The target was the bacterial ribonuclease VapC: MTVLDASVALKWFVEDEPLVDEARTVLDAIGEDPAPYAIPELFMNELLAVLARLPGANAERVQKALDLVESLGLARIGNGHELLAAAAGFACDWGLSGYDAVYVALASLTSGVWLTADARAAAKVRRKGLVRLLGRAASR

The starting design was a 90-residue minibinder: NPDKEAQRRFNKILKKNLDILIEFAERLPEKIKKRKERLKRRKEEDEDEEEIEEEEEEIKRDEERLERIRKVIDDWKKLLKEAEEEEKKQ

Here is the predicted structure of the unmutated complex.
Amino acid sequence: MTVLDASVALKWFVEDEPLVDEARTVLDAIGEDPAPYAIPELFMNELLAVLARLPGANAERVQKALDLVESLGLARIGNGHELLAAAAGFACDWGLSGYDAVYVALASLTSGVWLTADARAAAKVRRKGLVRLLGRAASR
Amino acid sequence: NPDKEAQRRFNKILKKNLDILIEFAERLPEKIKKRKERLKRRKEEDEDEEEIEEEEEEIKRDEERLERIRKVIDDWKKLLKEAEEEEKKQ
Repeated sequence: MTVLDASVALKWFVEDEPLVDEARTVLDAIGEDPAPYAIPELFMNELLAVLARLPGANAERVQKALDLVESLGLARIGNGHELLAAAAGFACDWGLSGYDAVYVALASLTSGVWLTADARAAAKVRRKGLVRLLGRAASR
Repeated sequence: NPDKEAQRRFNKILKKNLDILIEFAERLPEKIKKRKERLKRRKEEDEDEEEIEEEEEEIKRDEERLERIRKVIDDWKKLLKEAEEEEKKQ
């Protein structure tokens, strides 16, 4: 299971930034088969928050961008006790934000990996197998 | 107007993403067809009922996904066509 971070999806909606091509490769993979991917519900809230602040954003354009993401068929994981309990541990023990801790917890519970473009957040994850930085090769 | 230039850039990004969705919608019907053909062979070969049910559910999810993508494509074509006509009036 690949737990997709909002920072990766945001790159689908910007130009001339690092890792835009790498994020497009992820979008193409999801379009082919979304089953290996999941997002926590907070992903949609985070994406909304950033899209609304982009130059040229308005309600209609942001809604269309969200409609695209919703059309991809990604599994969306709600906040349950098991997820939040695991997230609390990662947040407190590793100093992650509560938001980043939910992504890490979902990756842990699904025996998967958190794919993120946020190098500072990735650096806080003490188990290297739980996180992959966008643009880094998978294991050799 | 700086806001209008920013809006045009945002619409260009949405148009690029629309082309991607169109590619998905063009490829997905053949994937669904191949899965249905494989499912038919599995049923004829008396394979595990649980695995057959799982593939049936995957096919259903792909069909629903295709419908959602087509709906978004149609909605976006209208929006972007209107935006292009608005720009020509400038």

The site on VapC combined nonpolar side chains, including F13, L27, L54, L68 and L72, with charged ones such as R24, E60, R61 and K64. The binder covered it with two helices. From helix 1, F10, I13, I20, L21 and F24 supplied nonpolar contacts, and E23 formed a salt bridge with target R24. Helix 2 ran from R65, beside target G31, to L79, beside target E60 and K64. All structures and binding outcomes described here were computed, not measured. Each design carried one swap in the binder and was compared with the incumbent, the best design up to that point.

The first design, L14M in helix 1, was predicted to bind about as well as the starting sequence. Leucine had only grazed target R61, whereas the longer, more flexible methionine lay against target F13 and A65. The added contact brought no computed advantage, and leucine stayed.

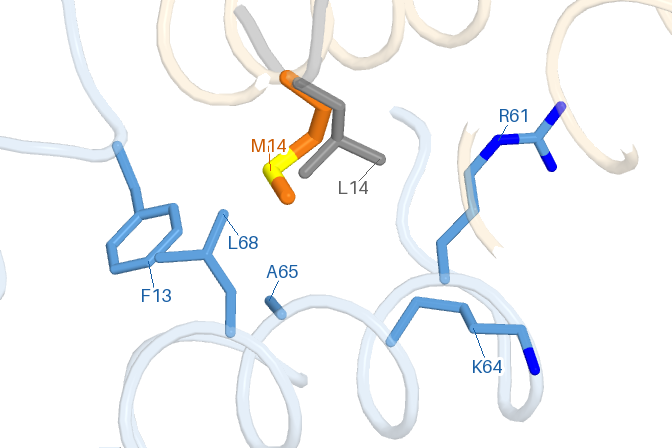
The L14M swap, with the old side chain in gray, the new one in orange, and target F13, R61, K64, A65 and L68 in blue. Dashes in these pictures mark polar contacts in a single prediction; only those that persist from model to model count as bonds in the text.

F24L, farther along helix 1, was predicted to diminish binding. The phenylalanine ring had spread across target L27, D28, G31 and L72, and of these leucine reached only G31. Elsewhere, binder R65 gained a hydrogen bond to the backbone of target E32, and binder D75 met target K64, but this apparently did not make up for the smaller side chain. The swap was dropped.

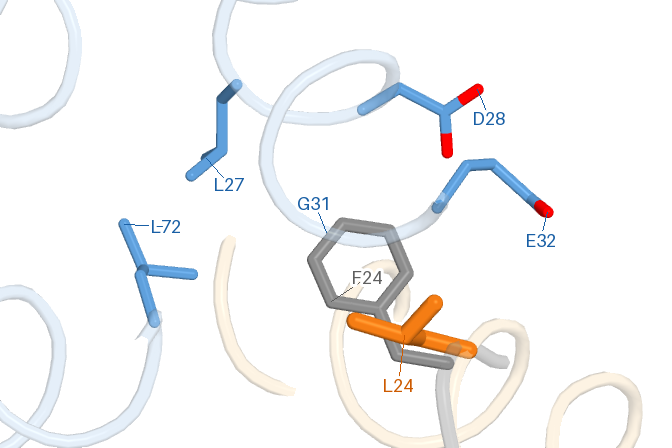
F24L among target L27, D28, G31, E32 and L72.

At the same position, F24Y was predicted to destabilize the complex severely. Tyrosine stayed against target G31 and formed hydrogen bonds to target D28 and the backbone of L27, but lost phenylalanine's packing on L27, D28 and L72. A hydroxyl needs room and must shed water to enter an interface, costs that new hydrogen bonds do not always repay. Together with the leucine result, this suggested that the patch suited a broad, wholly nonpolar ring, and F24 was kept.

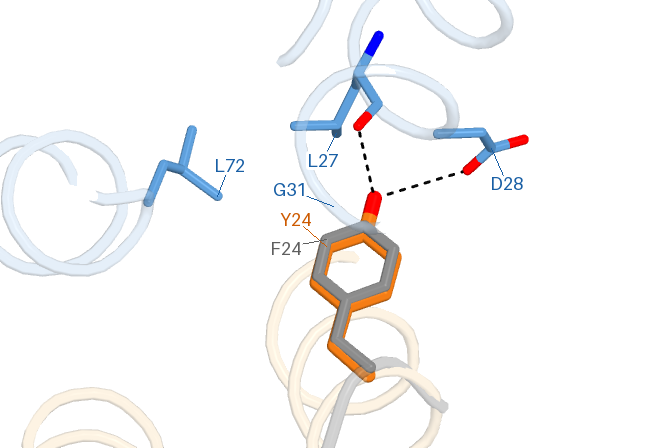
F24Y beside target L27, D28, G31 and L72.

R65A, in helix 2, underperformed the incumbent in silico by a wide margin. Arginine had donated a hydrogen bond to the backbone of target G31 while resting on P34 and L72. Alanine held no lasting contact with the target, so the loss of both polar tip and long stem was the likely cause. Binder K16 also came close to target R24, a pairing of positive charges that may have added to the penalty. Arginine remained.

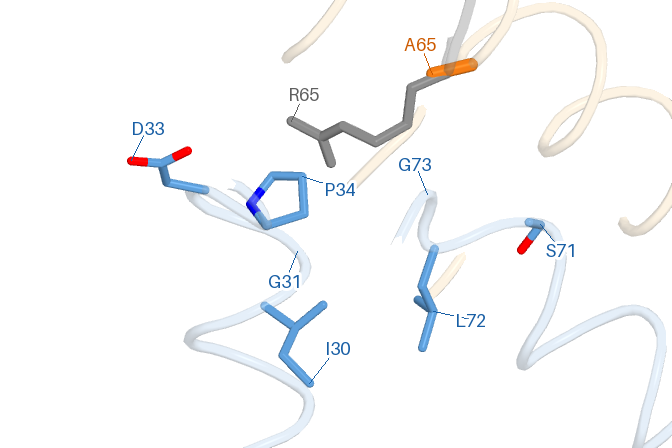
R65A with nearby target residues, including G31, P34 and L72.

Near the start of helix 1, A6K left predicted binding essentially unchanged. Alanine had touched P55 in a target loop, and lysine did the same without finding a partner for its charge. The extra length seemed to be tolerated but unused, and the incumbent stood.

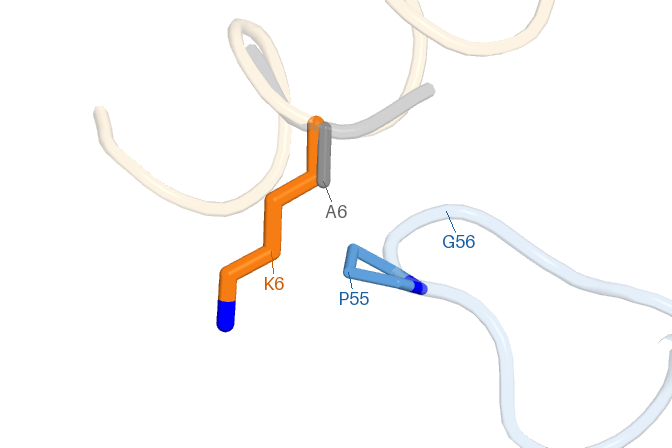
A6K next to target P55 and G56.

E47D, in the loop between the binder's helices, was computed to be neutral. Neither glutamate nor the shorter aspartate engaged the target in any steady way. A contact appeared elsewhere, between binder D75 and target K64, without evident benefit, and the swap was not retained.

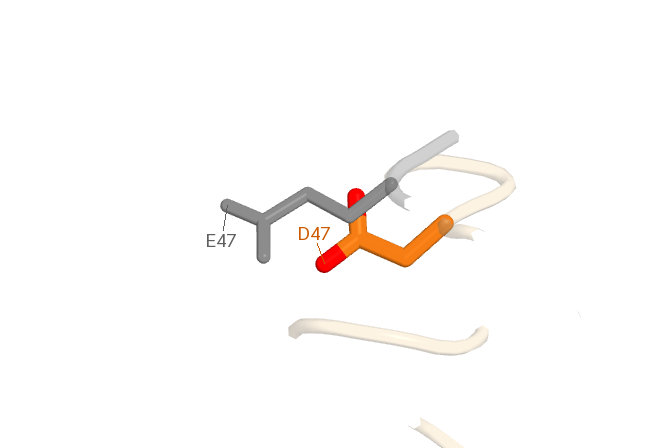
E47D in the binder's loop, with no target residue near enough to show.

The design carrying I20V in helix 1 performed on a par with the incumbent in silico. Valine is one carbon smaller than isoleucine but similarly branched, and it preserved the contacts with target R24 and L27. That carbon therefore appeared to contribute little. With nothing gained, isoleucine stayed.

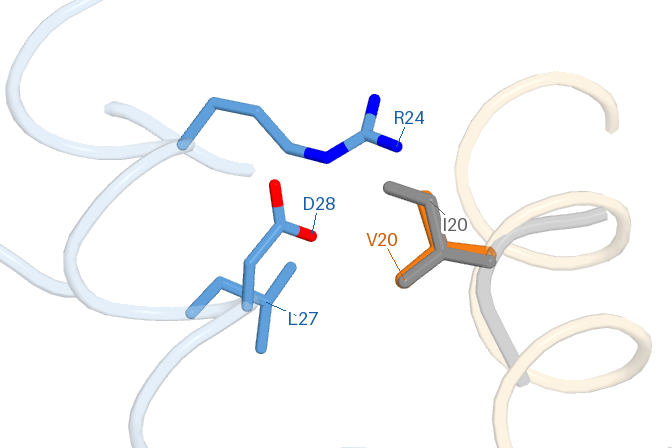
I20V facing target R24, L27 and D28.

L79F, toward the end of helix 2, was predicted to boost binding. Like leucine, phenylalanine lay against target E60 and K64. Charged residues of this kind have hydrocarbon stems, which a flat ring may cover more fully. The surroundings changed too: binder D75 gained a salt bridge to target K64, while binder W76 lost its hydrogen bond to the backbone of that lysine. The benefit could have come from the ring, the new ion pair or both. This design became the incumbent.

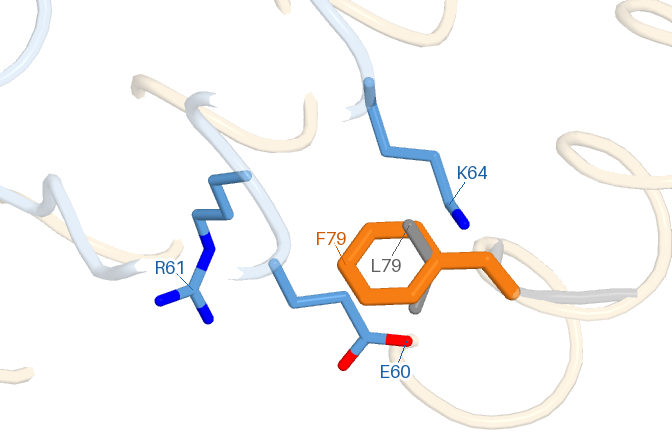
L79F alongside target E60, R61 and K64.

On that background, N17Q in helix 1 made no appreciable difference to predicted binding. Despite its extra methylene, glutamine reproduced asparagine's hydrogen bond to the backbone of target W12 and its contact with L68. Binder R9 also formed salt bridges with target E15 and D16, but ion pairs exposed to water often yield little. Asparagine was retained.

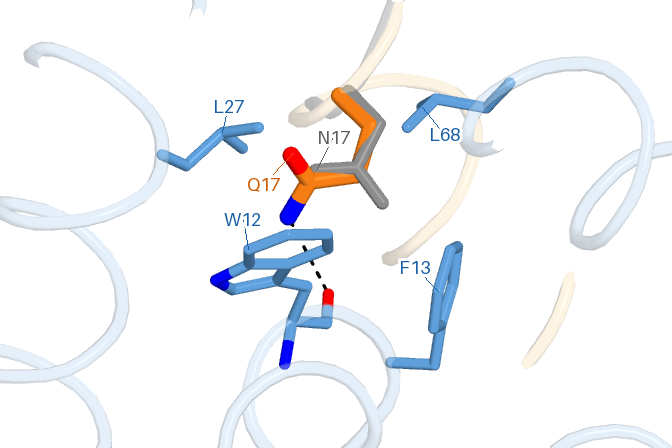
N17Q with target W12, F13, L27 and L68.

W76Q, in helix 2, was predicted to stabilize the complex. In the incumbent, tryptophan had leaned on target K64 and L68. Glutamine gave up L68, stayed against K64 and restored the hydrogen bond to its backbone that had disappeared with L79F. Elsewhere, binder L14 and V72 gained contacts with target A65 and S71, respectively, while binder I13 and R65 lost theirs with target V14 and L72. The slimmer, flexible amide may have reached the backbone more easily and let the helices settle differently. The design carrying both L79F and W76Q became the incumbent.

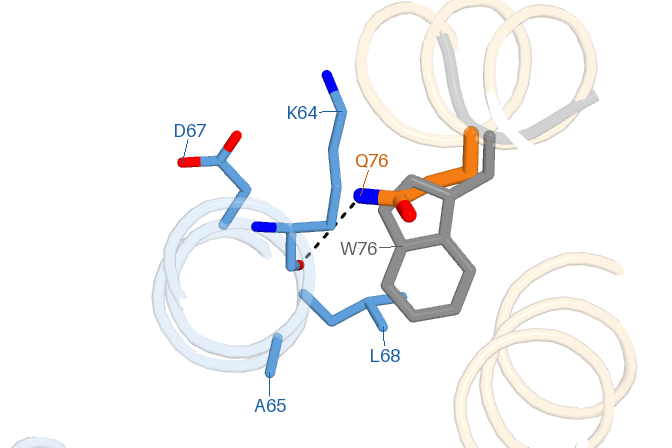
W76Q near target K64, A65, D67 and L68.

E82R, a charge reversal late in helix 2, was computed to be neither favorable nor unfavorable. Glutamate had no stable partner on the target, whereas arginine formed a salt bridge with target E60. The attraction may have been offset by the cost of desolvating and immobilizing a long side chain. The swap was left out.

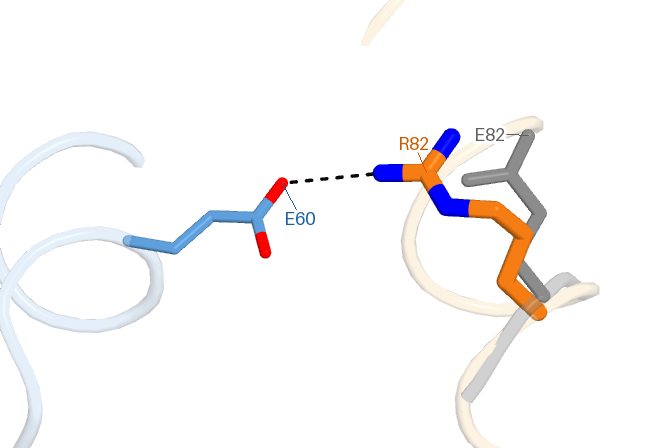
E82R and target E60.

With V72Y in helix 2, the design was predicted to bind much as the incumbent did. Valine had contacted target D67 and S71, and tyrosine extended this to L68. Binder F10 also gained target A65. However, binder L14 parted from target R61, binder F24 from target L72, and binder D75 lost its salt bridge to target K64. The larger ring seemed to redistribute contact without net gain, so valine stayed.

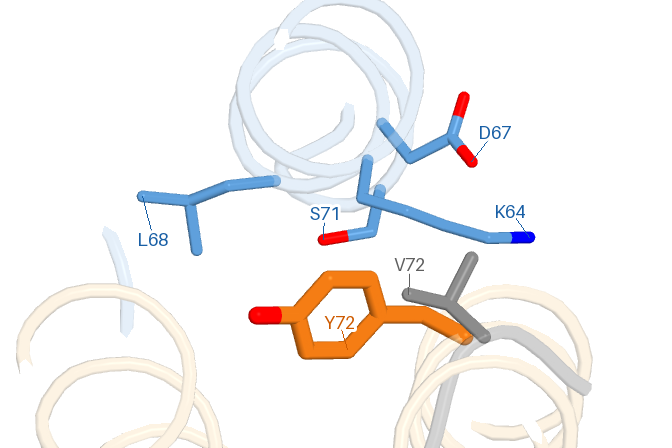
V72Y among target K64, D67, L68 and S71.

R9Q, in helix 1, roughly matched the incumbent in silico. Arginine had formed a salt bridge with target E15, and glutamine made no persistent contact. The hydrogen bond from binder N11 to target R61 vanished as well. Neither interaction appeared essential, but the swap offered no advantage and was set aside.

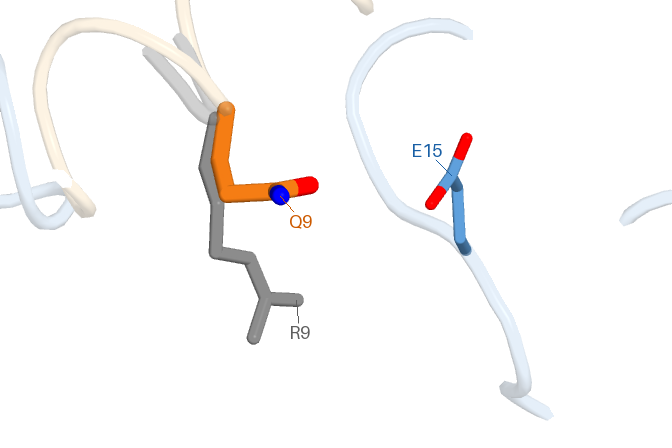
R9Q and target E15.

K71A, in helix 2, had no clear effect on the predicted stability of the complex. Neither lysine nor alanine held a contact with VapC, which was consistent with a charge that played little part in the interface. The incumbent was unchanged.

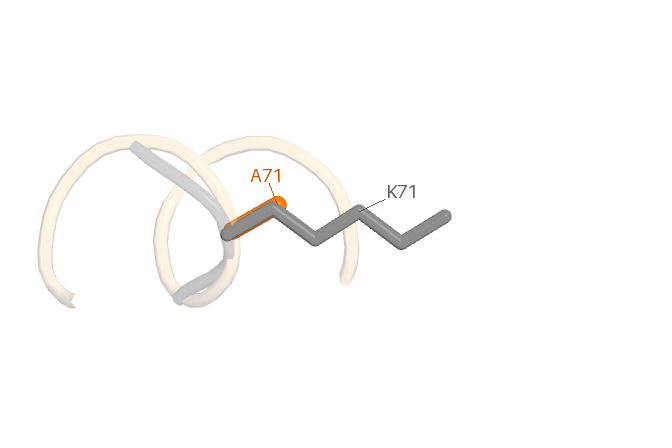
K71A in helix 2, with no target residue within drawing range.

I52V, earlier in helix 2, was likewise computed to be neutral. The position made no sustained contact with the target before or after the swap, and the binder apparently accommodated the smaller side chain. Isoleucine was kept.

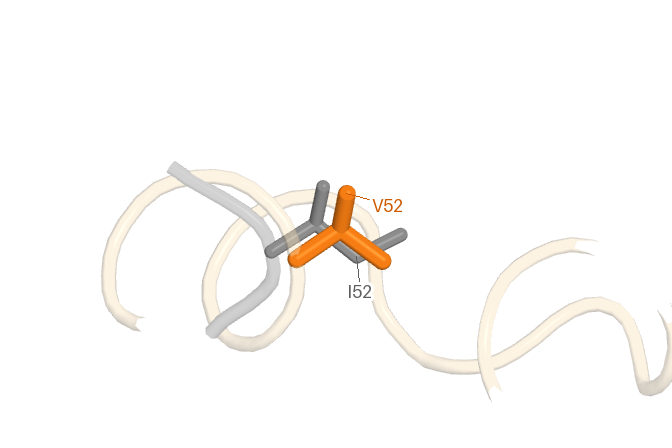
I52V in helix 2, too far from the target for any of its residues to appear.

D19A, in helix 1, was predicted to bind neither better nor worse than the incumbent. Aspartate had not engaged the target, and neither did alanine. Alanine generally favors helix formation more than aspartate does, but no benefit showed here, and the swap was not adopted.

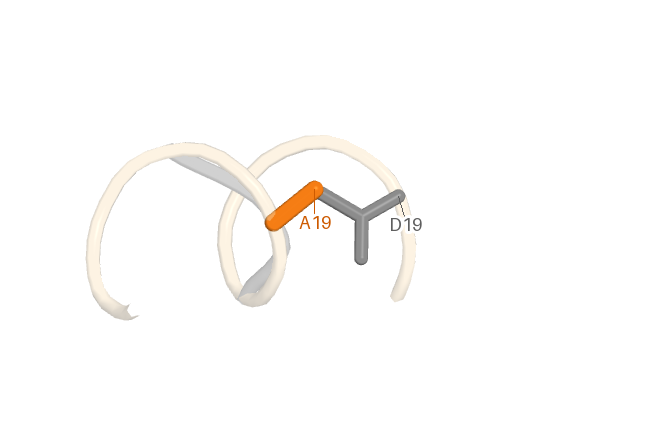
D19A in helix 1, with no target residue close enough to include.

The best design overall carried L79F and W76Q. It was predicted to bind far better than the starting design, and its interface was modelled with confidence. Its sequence was: NPDKEAQRRFNKILKKNLDILIEFAERLPEKIKKRKERLKRRKEEDEDEEEIEEEEEEIKRDEERLERIRKVIDDQKKFLKEAEEEEKKQ

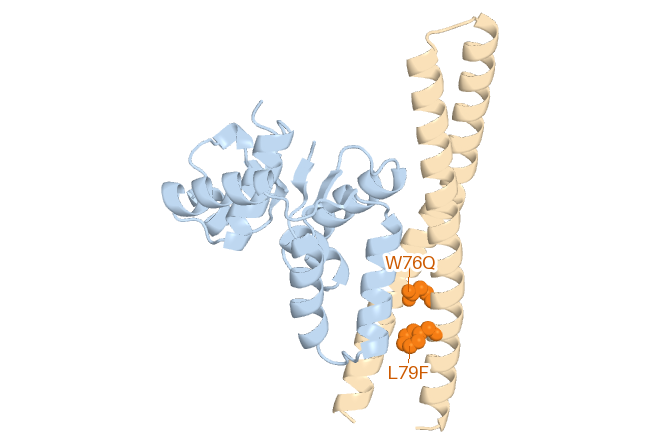
The whole final complex, with VapC in pale blue, the binder in pale orange, and the side chains introduced by W76Q and L79F as orange spheres.

Taken together, the predictions favored a binder anchored around target G31 by a nonpolar aromatic ring at position 24 and by a long hydrogen bond donor, arginine, at position 65. Around target K64, they favored phenylalanine at binder position 79 and, with that ring present, glutamine at 76 bonding to the target backbone, accompanied by a salt bridge from binder D75. Along helix 1, either amide served at position 17, and the nonpolar alternatives tried at 14 and 20 were tolerated. Binder F10, L21 and E23 also sat in the modelled interface, although no swap tested them.

The changes to avoid, according to the predictions, were shrinking binder F24, adding a hydroxyl to its ring and truncating binder R65. Little was to be expected from adding a salt bridge at binder position 82, enlarging positions 6 or 72, or altering residues that never met the target.